# A nanobody on the sheet of ribosomal protein bS6

The surface covered by this nanobody was an exposed β-sheet, where valine, leucine and aromatic side chains lay among acidic and basic ones. It belonged to the target, small ribosomal subunit protein bS6 from Chloroflexota. All structures here were predicted, and every gain or loss in binding was a model's assessment of them, not a measurement.

Target sequence: MKRAYEVVVVVRLDLDEATINNTIDQIRGWIEADGGEVQKIDRWGRRKLAYEIKKQREGYYVLYDSLIESRNLGELERNLNLNQNLLRYLVVRKDE

Starting nanobody: QVQLQESGGGLVQAGGSLRLSCAASGRTSRINSMGWFRQAPGKEREFVAAVLVAFLPTYNADSVKGRFTISRDNAKNTVSLQMNSLKPEDTAVYYCAATHSARLRLDSVNYWGQGTQVTVSS

Predicted starting complex, target first:
């Protein structure tokens, strides 16, 4: 059963634009693996962080409105944790 | 149930500074974003600033960019709004807001504070 999730990622700003774009596309691919669906990608762009992370005070903020099967969350989060282009991520289940 | 308690409002002269605080209590584990809205007399409530509680992007309305800074206190579930270079146009009731969503918008707010008056005299 797919459920609605907001997937938020903060991408490092010390990357070139092509690498940022590729990272955004890669995350879309991970969400859509095994039948997930990205409904909207909201690129908010450069935002200040509430505190420094990995020596960065800003990051590139992207929100994915998504439908994801709960059994796929573990692999999605594993991929997000291993991606060195990300400062942080957050997965929020919208229908709780 | 979540309760939001604002503090720090008051009267200040133009060009001055004021710091608002908002503490959340109760069942706060589901709060993902907190921030501030404001409402001037005869106007609709408008977004001011927000922070994602779990981590970290902050964002401001264009009208306060560079003058207001939202921050999360090391004490959990507290956010502060540092307001510098205040103008008479900043006069409003300031409301703390919290949401279960990752993005704080007027239509996503789950909990409101009671509001605190900020008055900026010329």
């Amino acid at each position: 059963m797919k459920r609605a999730y907001e997937v938020v990622v903060v991408v490092r700003l010390d990357l070139d634009e092509a690498t940022i774009n590729n990272t955004i596309d890669q995350i879309r691919g991970w969400i859509e693996a095994d039948g997930g669906e990205v409904q909207k990608i909201d690129r908010w762009g450069r935002r200040k962080l509430a505190y420094e992370i990995k020596k960065q005070r800003e990051g590139y903020y992207v929100l994915y409105d998504s439908l994801i099967e709960s059994r796929n969350l573990g692999e999605l989060e594993r991929n997000l944790n291993l991606n060195q282009n990300l400062l942080r991520y957050l997965v929020v289940r919208k229908d709780e | 149930q979540v309760q939001l308690q604002e503090s720090g409002g008051g009267l200040v002269q133009a060009g001055g500074s004021l710091r608002l605080s908002c503490a959340a209590s109760g069942r706060t584990s589901r709060i993902n974003s907190m921030g501030w809205f404001r409402q001037a007399p005869g106007k609709e409530r408008e977004f001011v600033a927000a922070v994602l509680v779990a981590f970290l992007p902050t964002y401001n309305a264009d009208s306060v960019k560079g003058r207001f800074t939202i921050s999360r206190d090391n004490a959990k579930n507290t956010v502060s709004l540092q307001m510098n270079s205040l103008k008479p146009e900043d006069t409003a009731v300031y409301y703390c807001a919290a949401t279960h969503s990752a993005r704080l918008r007027l239509d996503s707010v789950n909990y409101w504070g009671q509001g605190t008056q900020v008055t900026v005299s010329s």

Residues are numbered sequentially along each chain, without an antibody numbering scheme. Of the nanobody's three binding loops, CDR2 lay over target Val8, Val10, Tyr61 and Leu90 and extended toward Trp44 and Arg47. CDR3 reached target Glu6, Asp42 and Trp44, while CDR1 touched Val92. Each mutant was made from, and compared with, the best design so far, called the reference.

## Leucine 52 to methionine, alanine 102 to aspartate

This mutant was a poorer predicted binder than the starting nanobody and was set aside. In CDR2, Leu52 had rested on target Tyr61, while Ala102 in CDR3 had lain against target Glu6 and hydrogen-bonded to it through its backbone. The mutant could not be placed reliably, so its contacts were unknown. Aspartate may have been repelled by Glu6, although methionine could also have contributed.

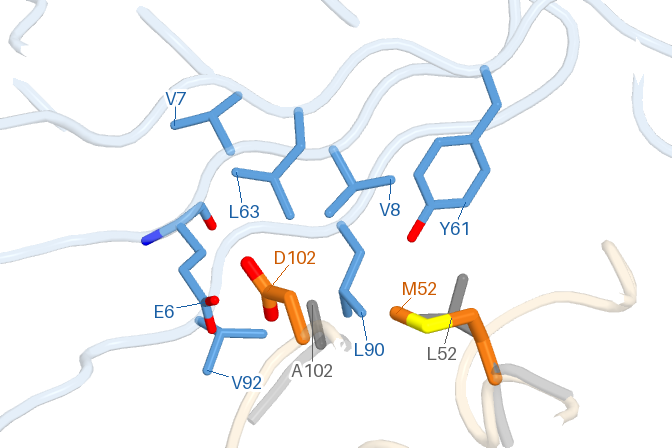
Leucine 52 to methionine and alanine 102 to aspartate, overlaid on the earlier pose near target Tyr61 and Glu6, with old side chains gray, new ones orange and target residues blue. Only one of the repeated predictions is pictured each time, with dashes for its possible hydrogen bonds; some don't hold up in repeat predictions, and the text doesn't count them.

## Phenylalanine 55 to leucine, leucine 56 to alanine

Shrinking these CDR2 residues left predicted binding about the same, and the reference stood. Leu55 kept the phenylalanine's contacts with target Val8, Arg88 and Leu90 but no longer reached Val10 or Tyr89. Ala56 still touched target Ala50, without the earlier backbone hydrogen bond or the contact with Tyr51. The remaining nonpolar contact apparently sufficed here.

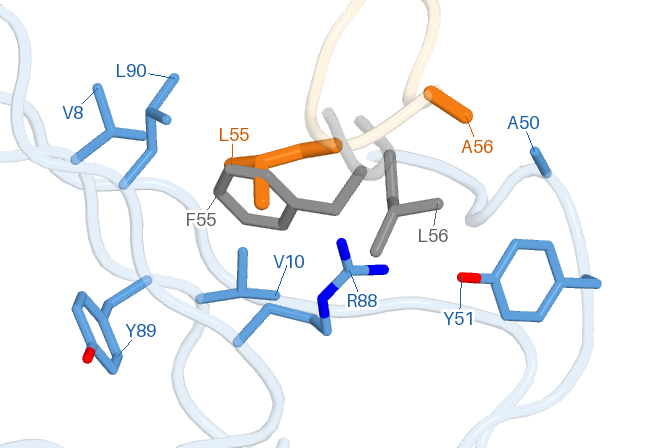
Phenylalanine 55 to leucine and leucine 56 to alanine, beside target Val8, Val10, Ala50 and Leu90.

## Leucine 56 to arginine, proline 57 to lysine, arginine 103 to glutamate

The calculation disfavored these changes, and none was kept. Leu56 had lain against target Ala50 and Tyr51, and Pro57 against Arg47 and Tyr61. In CDR3, Arg103 had formed a salt bridge with target Asp42 and leaned on Trp44. No dependable pose emerged, but charge offered a plausible explanation: the changes put positive groups near the target's Arg47 and Lys48, and a negative one opposite Asp42.

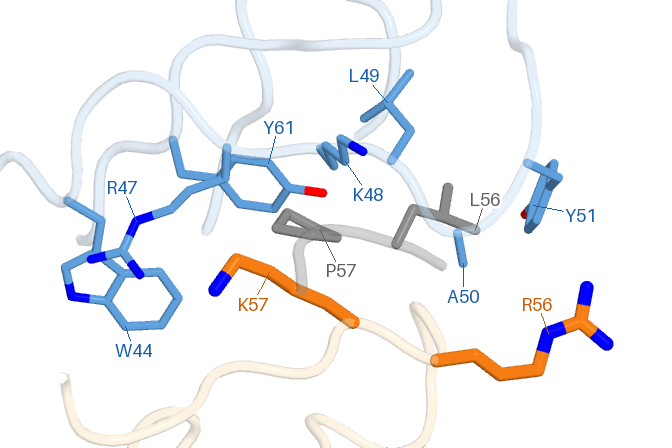
Leucine 56 to arginine and proline 57 to lysine, near target Arg47, Lys48, Ala50 and Tyr61.

## Alanine 54 to glutamate, arginine 103 to histidine

This pair made no appreciable difference to predicted binding and was not adopted. In CDR2, position 54 exchanged contact with target Leu90 for a salt bridge to Arg88. His103 lost the bridge to target Asp42, but stayed on Trp44 and reached Leu63. The new ion pair may have compensated for the old one.

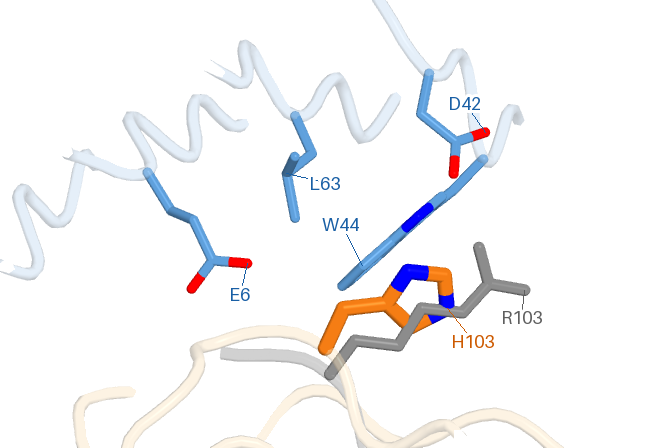
Arginine 103 to histidine, among target Asp42, Trp44 and Leu63.

## Isoleucine 31 to valine, proline 57 to threonine, histidine 100 to phenylalanine

This mutant was a far better predicted binder and became the reference. Thr57 gave up the proline's contact with target Arg47, but stayed against Tyr61 and added a hydrogen bond to it. Position 31 in CDR1 made no lasting target contact before or after, and position 100 in CDR3 only grazed target Val92 in either form. Threonine, small and carrying a hydroxyl, plausibly suited the tyrosine, but the gain could not be assigned to any single change.

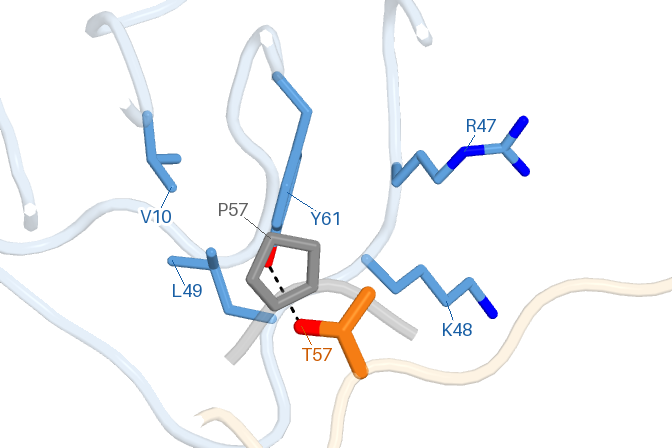
Proline 57 to threonine, beside target Arg47 and Tyr61.

## Arginine 103 to lysine

Lysine was favored by the calculation and was carried forward. It preserved the salt bridge to target Asp42 and the contact with Trp44, without the arginine's close approach to the positive Arg47. Nanobody Ser101 meanwhile lost its hydrogen bond to target Glu6. Reduced repulsion may have helped in this setting, though the contacts gave no firm explanation.

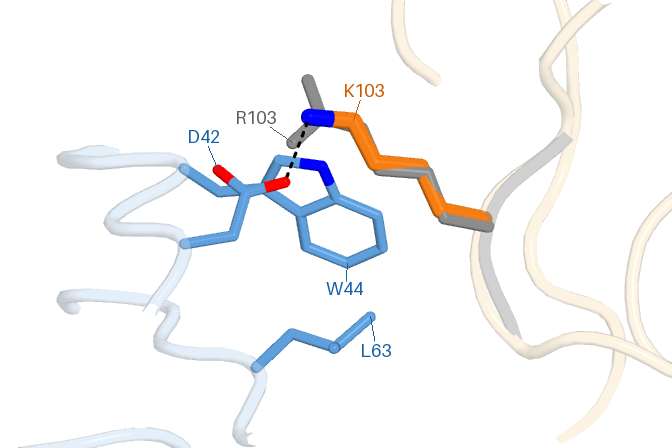
Arginine 103 to lysine, next to target Asp42 and Trp44.

## Threonine 57 to leucine, aspartate 107 to glutamate

Together these changes were expected to hurt binding, so both were dropped. Leu57 spread over target Trp44, Arg47 and Tyr61 but lost the hydrogen bond to Tyr61. Position 107 in CDR3 had no persistent contact with either acidic side chain. The result suggested that broader nonpolar contact was a poor substitute for the threonine's hydroxyl.

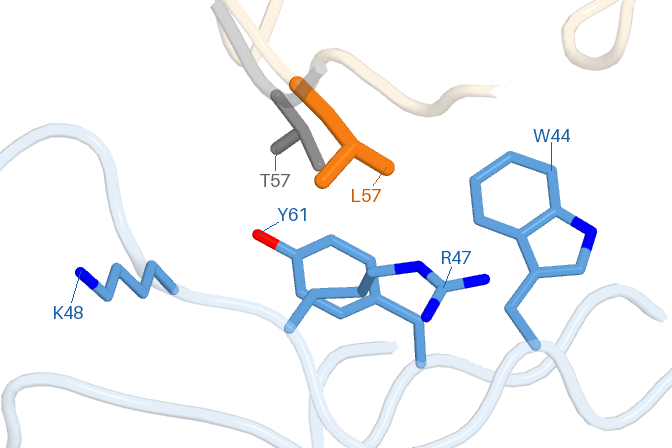
Threonine 57 to leucine, against target Trp44, Arg47 and Tyr61.

## Methionine 34 to glutamate

The calculation was essentially indifferent to this CDR1 change, and methionine stayed. Neither side chain engaged the target steadily, which probably explained the result, although nanobody Phe55 lost a contact with target Tyr61.

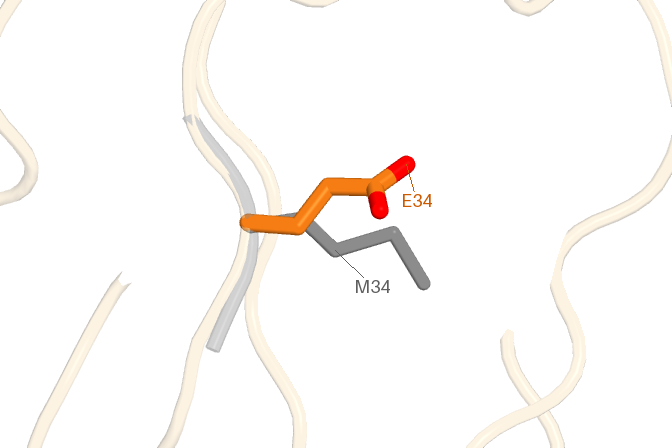
Methionine 34 to glutamate, with no target residue near enough to be shown.

## Threonine 57 to alanine, threonine 58 to glutamine, serine 101 to arginine

A far poorer predicted binder resulted, and the reference was retained. Ala57 still touched target Tyr61 but had no hydroxyl to bond with it, while Gln58, like the threonine, merely brushed Arg47. In CDR3, Arg101 pressed against target Glu6 and Lys94, which serine had only skimmed, and nanobody Asn32 lost contact with target Val92. Either the missing hydrogen bond or the bulky cation beside Lys94 could have been costly.

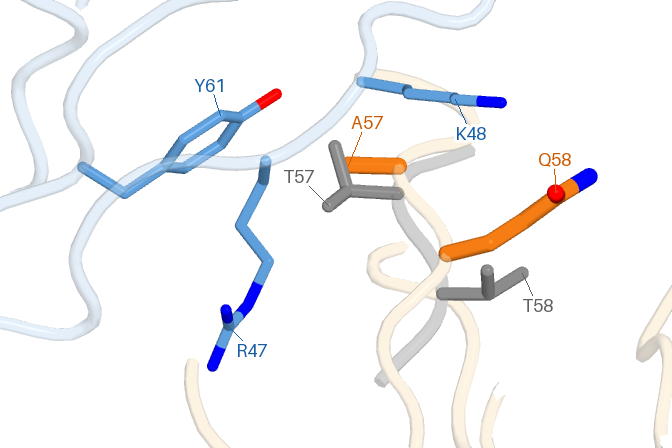
Threonine 57 to alanine and threonine 58 to glutamine, near target Arg47, Lys48 and Tyr61.

## Threonine 58 to glutamate, tyrosine 59 to histidine, alanine 102 to leucine

This combination was disfavored by the calculation and went no further. Glu58 gained a backbone hydrogen bond to target Arg47, and Leu102 kept its backbone bond to Glu6 while settling against Glu6, Val8 and Val92. However, His59 lost the tyrosine's contact with target Trp44, and nanobody Leu52 and Ala54 came away from target Trp44 and Leu90, respectively. The loosening of CDR2 may have outweighed the gains.

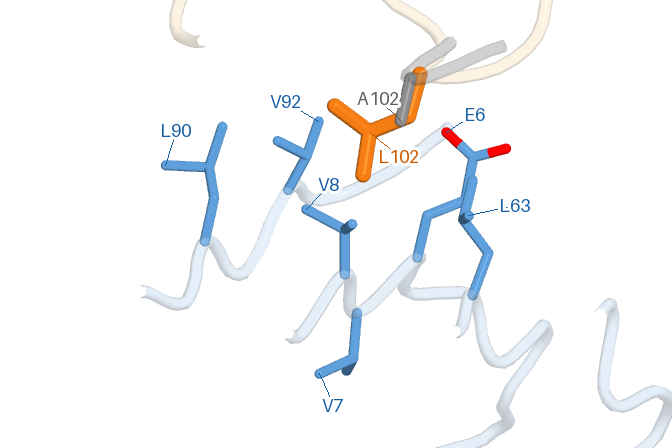
Alanine 102 to leucine, among target Glu6, Val8 and Val92.

## Lysine 103 to arginine, serine 108 to asparagine

These CDR3 changes were expected to help binding, and the mutant became the reference. Arg103 held target Asp42 and Trp44 as lysine had, and again approached Arg47. Position 108 had no stable target contact in either form, while nanobody Ala102 gained one with target Val8. Since arginine alone had earlier fared worse than lysine, an indirect effect of Asn108 on the loop was possible, but the contacts did not account for the gain.

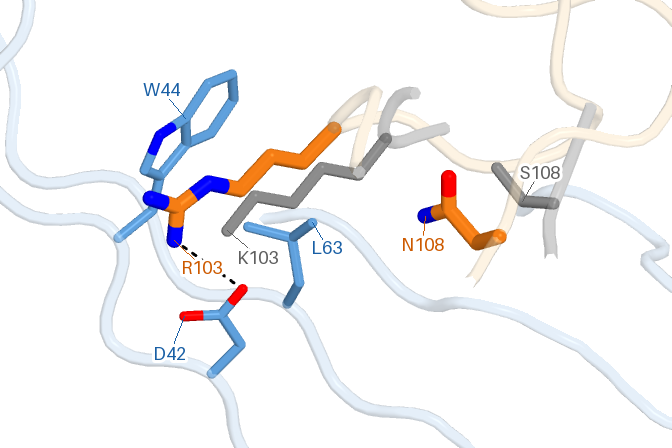
Lysine 103 to arginine beside target Asp42 and Trp44, in the mutant also carrying serine 108 to asparagine.

## Phenylalanine 55 to leucine, leucine 56 to tyrosine, serine 101 to arginine

The mutant was a poorer predicted binder and was discarded. Leu55 retained target Arg88 and Leu90 but lost Val10, Tyr61 and Tyr89, and Tyr56 touched the target as lightly as leucine had. Arg101 formed salt bridges with target Glu6 and Asp65, yet sat close to the positive Lys94. In CDR1, Arg30 lost a hydrogen bond to the backbone of target Arg93. Leu55 had been tolerated earlier, whereas Arg101 had appeared in another disfavored mutant, casting some suspicion on the arginine.

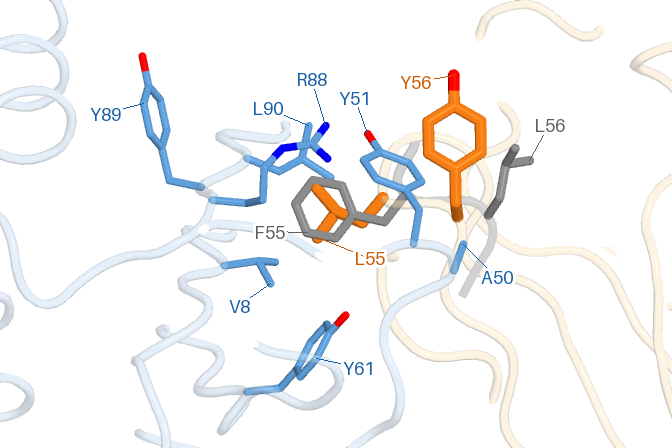
Phenylalanine 55 to leucine and leucine 56 to tyrosine, near target Ala50, Tyr51, Arg88 and Leu90.

## Phenylalanine 55 to tryptophan

Predicted binding was about level with the reference, which kept its phenylalanine. The larger ring preserved the contacts with target Val10, Tyr61, Arg88, Tyr89 and Leu90 and added Val8. Nanobody Ser101 regained its hydrogen bond to target Glu6, but Thr57 lost both its bond and its contact with target Tyr61. These gains and losses may have cancelled.

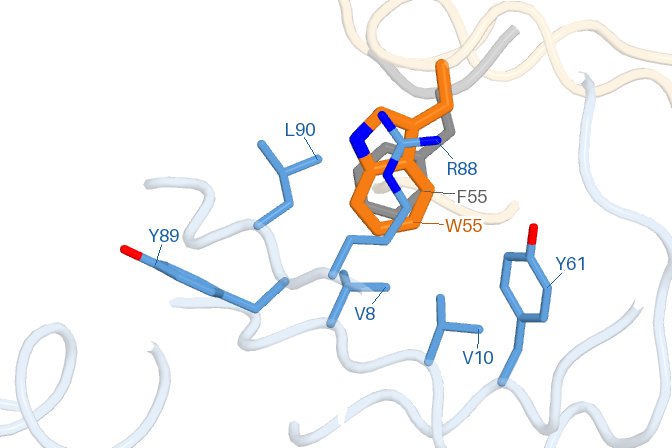
Phenylalanine 55 to tryptophan, over target Val8, Val10, Tyr61 and Leu90.

## Serine 101 to aspartate, arginine 103 to phenylalanine, arginine 105 to valine

The calculation strongly disfavored this CDR3 mutant, and it was rejected. Both arginines had formed salt bridges with target Asp42. Phe103 kept only the contact with Trp44, Val105 made no steady contact, and Asp101 brought a negative charge close to target Glu6. Removing cations and adding an anion probably mismatched the loop with this acidic part of the sheet.

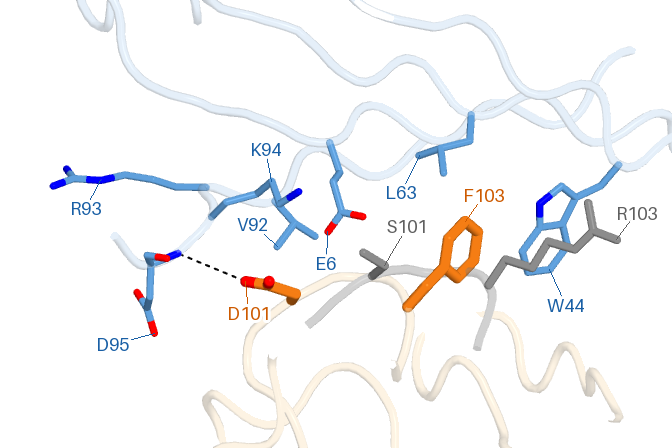
Serine 101 to aspartate and arginine 103 to phenylalanine, near target Glu6, Trp44 and Lys94.

## Arginine 103 to tyrosine

On its own, this change gave a far poorer predicted binder, so arginine remained. Tyrosine lay against target Trp44 and Leu63 but could not replace the salt bridge to Asp42. Nanobody Arg30 also lost its bond to the backbone of target Arg93, and Ala102 left target Val8. The ring seemed to cost both an ion pair and some of the fit elsewhere.

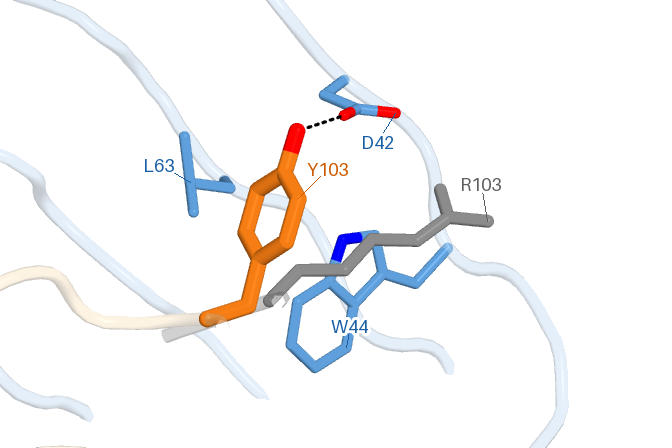
Arginine 103 to tyrosine, beside target Asp42, Trp44 and Leu63.

## Leucine 52 to tryptophan, phenylalanine 55 to tyrosine, phenylalanine 100 to tyrosine

These changes were expected to hurt binding greatly and were not retained. Trp52 pressed on target Val8, Trp44 and Tyr61, where leucine had made only glancing contact, and Tyr100 settled against target Lys94. Tyr55 hydrogen-bonded to target Arg88 but left Val10, Tyr61, Tyr89 and Leu90. Nanobody Ala54 and Thr57 also lost their target partners. Extra bulk at 52 or the hydroxyl at 55 may have unseated CDR2.

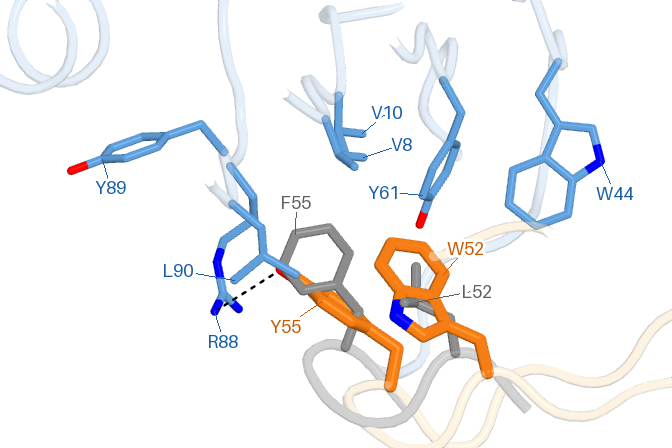
Leucine 52 to tryptophan and phenylalanine 55 to tyrosine, near target Val8, Trp44, Tyr61 and Arg88.

## Arginine 103 to serine

Serine made a poorer predicted binder and was not kept. It still touched target Trp44, but the salt bridge to Asp42 was gone, as were the contacts of nanobody Tyr59 with target Trp44 and Ala102 with target Val8. That a small side chain also fell short, though less severely than tyrosine, pointed to the value of the positive charge.

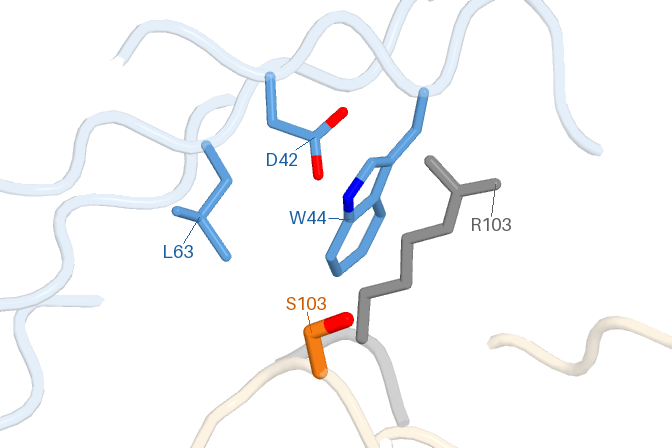
Arginine 103 to serine, next to target Asp42 and Trp44.

## The resulting nanobody

The best design overall carried isoleucine 31 to valine, proline 57 to threonine, histidine 100 to phenylalanine and serine 108 to asparagine, with position 103 back at arginine. It was a far better predicted binder than the start, although its interface was modelled with only moderate confidence.

Final nanobody: QVQLQESGGGLVQAGGSLRLSCAASGRTSRVNSMGWFRQAPGKEREFVAAVLVAFLTTYNADSVKGRFTISRDNAKNTVSLQMNSLKPEDTAVYYCAATFSARLRLDNVNYWGQGTQVTVSS

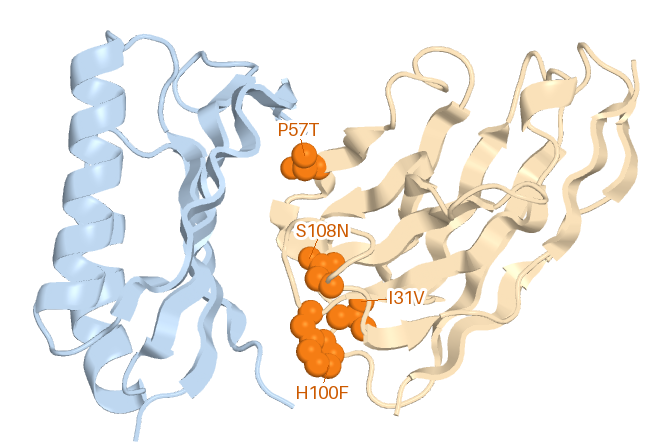
The final complex, with the target pale blue, the nanobody pale orange and side chains differing from the start as orange spheres.

## What the target asks of a binder

The predictions favored a hydrophobic side chain at nanobody position 55, over target Val10, Tyr61 and Leu90. Phenylalanine and tryptophan served about equally, and leucine was tolerated in one setting. Nearby, the best design placed Thr57 in a hydrogen bond with target Tyr61, Ala54 on Leu90 and Tyr59 on Trp44.

In CDR3, they favored arginine or lysine at 103, pairing with target Asp42 while lying against Trp44. Nanobody Arg105 shared that acidic partner, and Ala102 bonded through its backbone to target Glu6. From CDR1, Arg30 reached target Glu96 and the backbone of Arg93 and Asp95.

The clearest thing to avoid was an uncompensated loss of positive charge at 103. On the weaker evidence of combined changes, the predictions also disfavored acidic residues facing target Glu6 or Asp42, arginine at 101, cations at 56 and 57, replacing the threonine at 57 with a nonpolar residue, and tryptophan at 52 together with tyrosine at 55. Added contacts often brought no predicted benefit when existing ones were lost in exchange.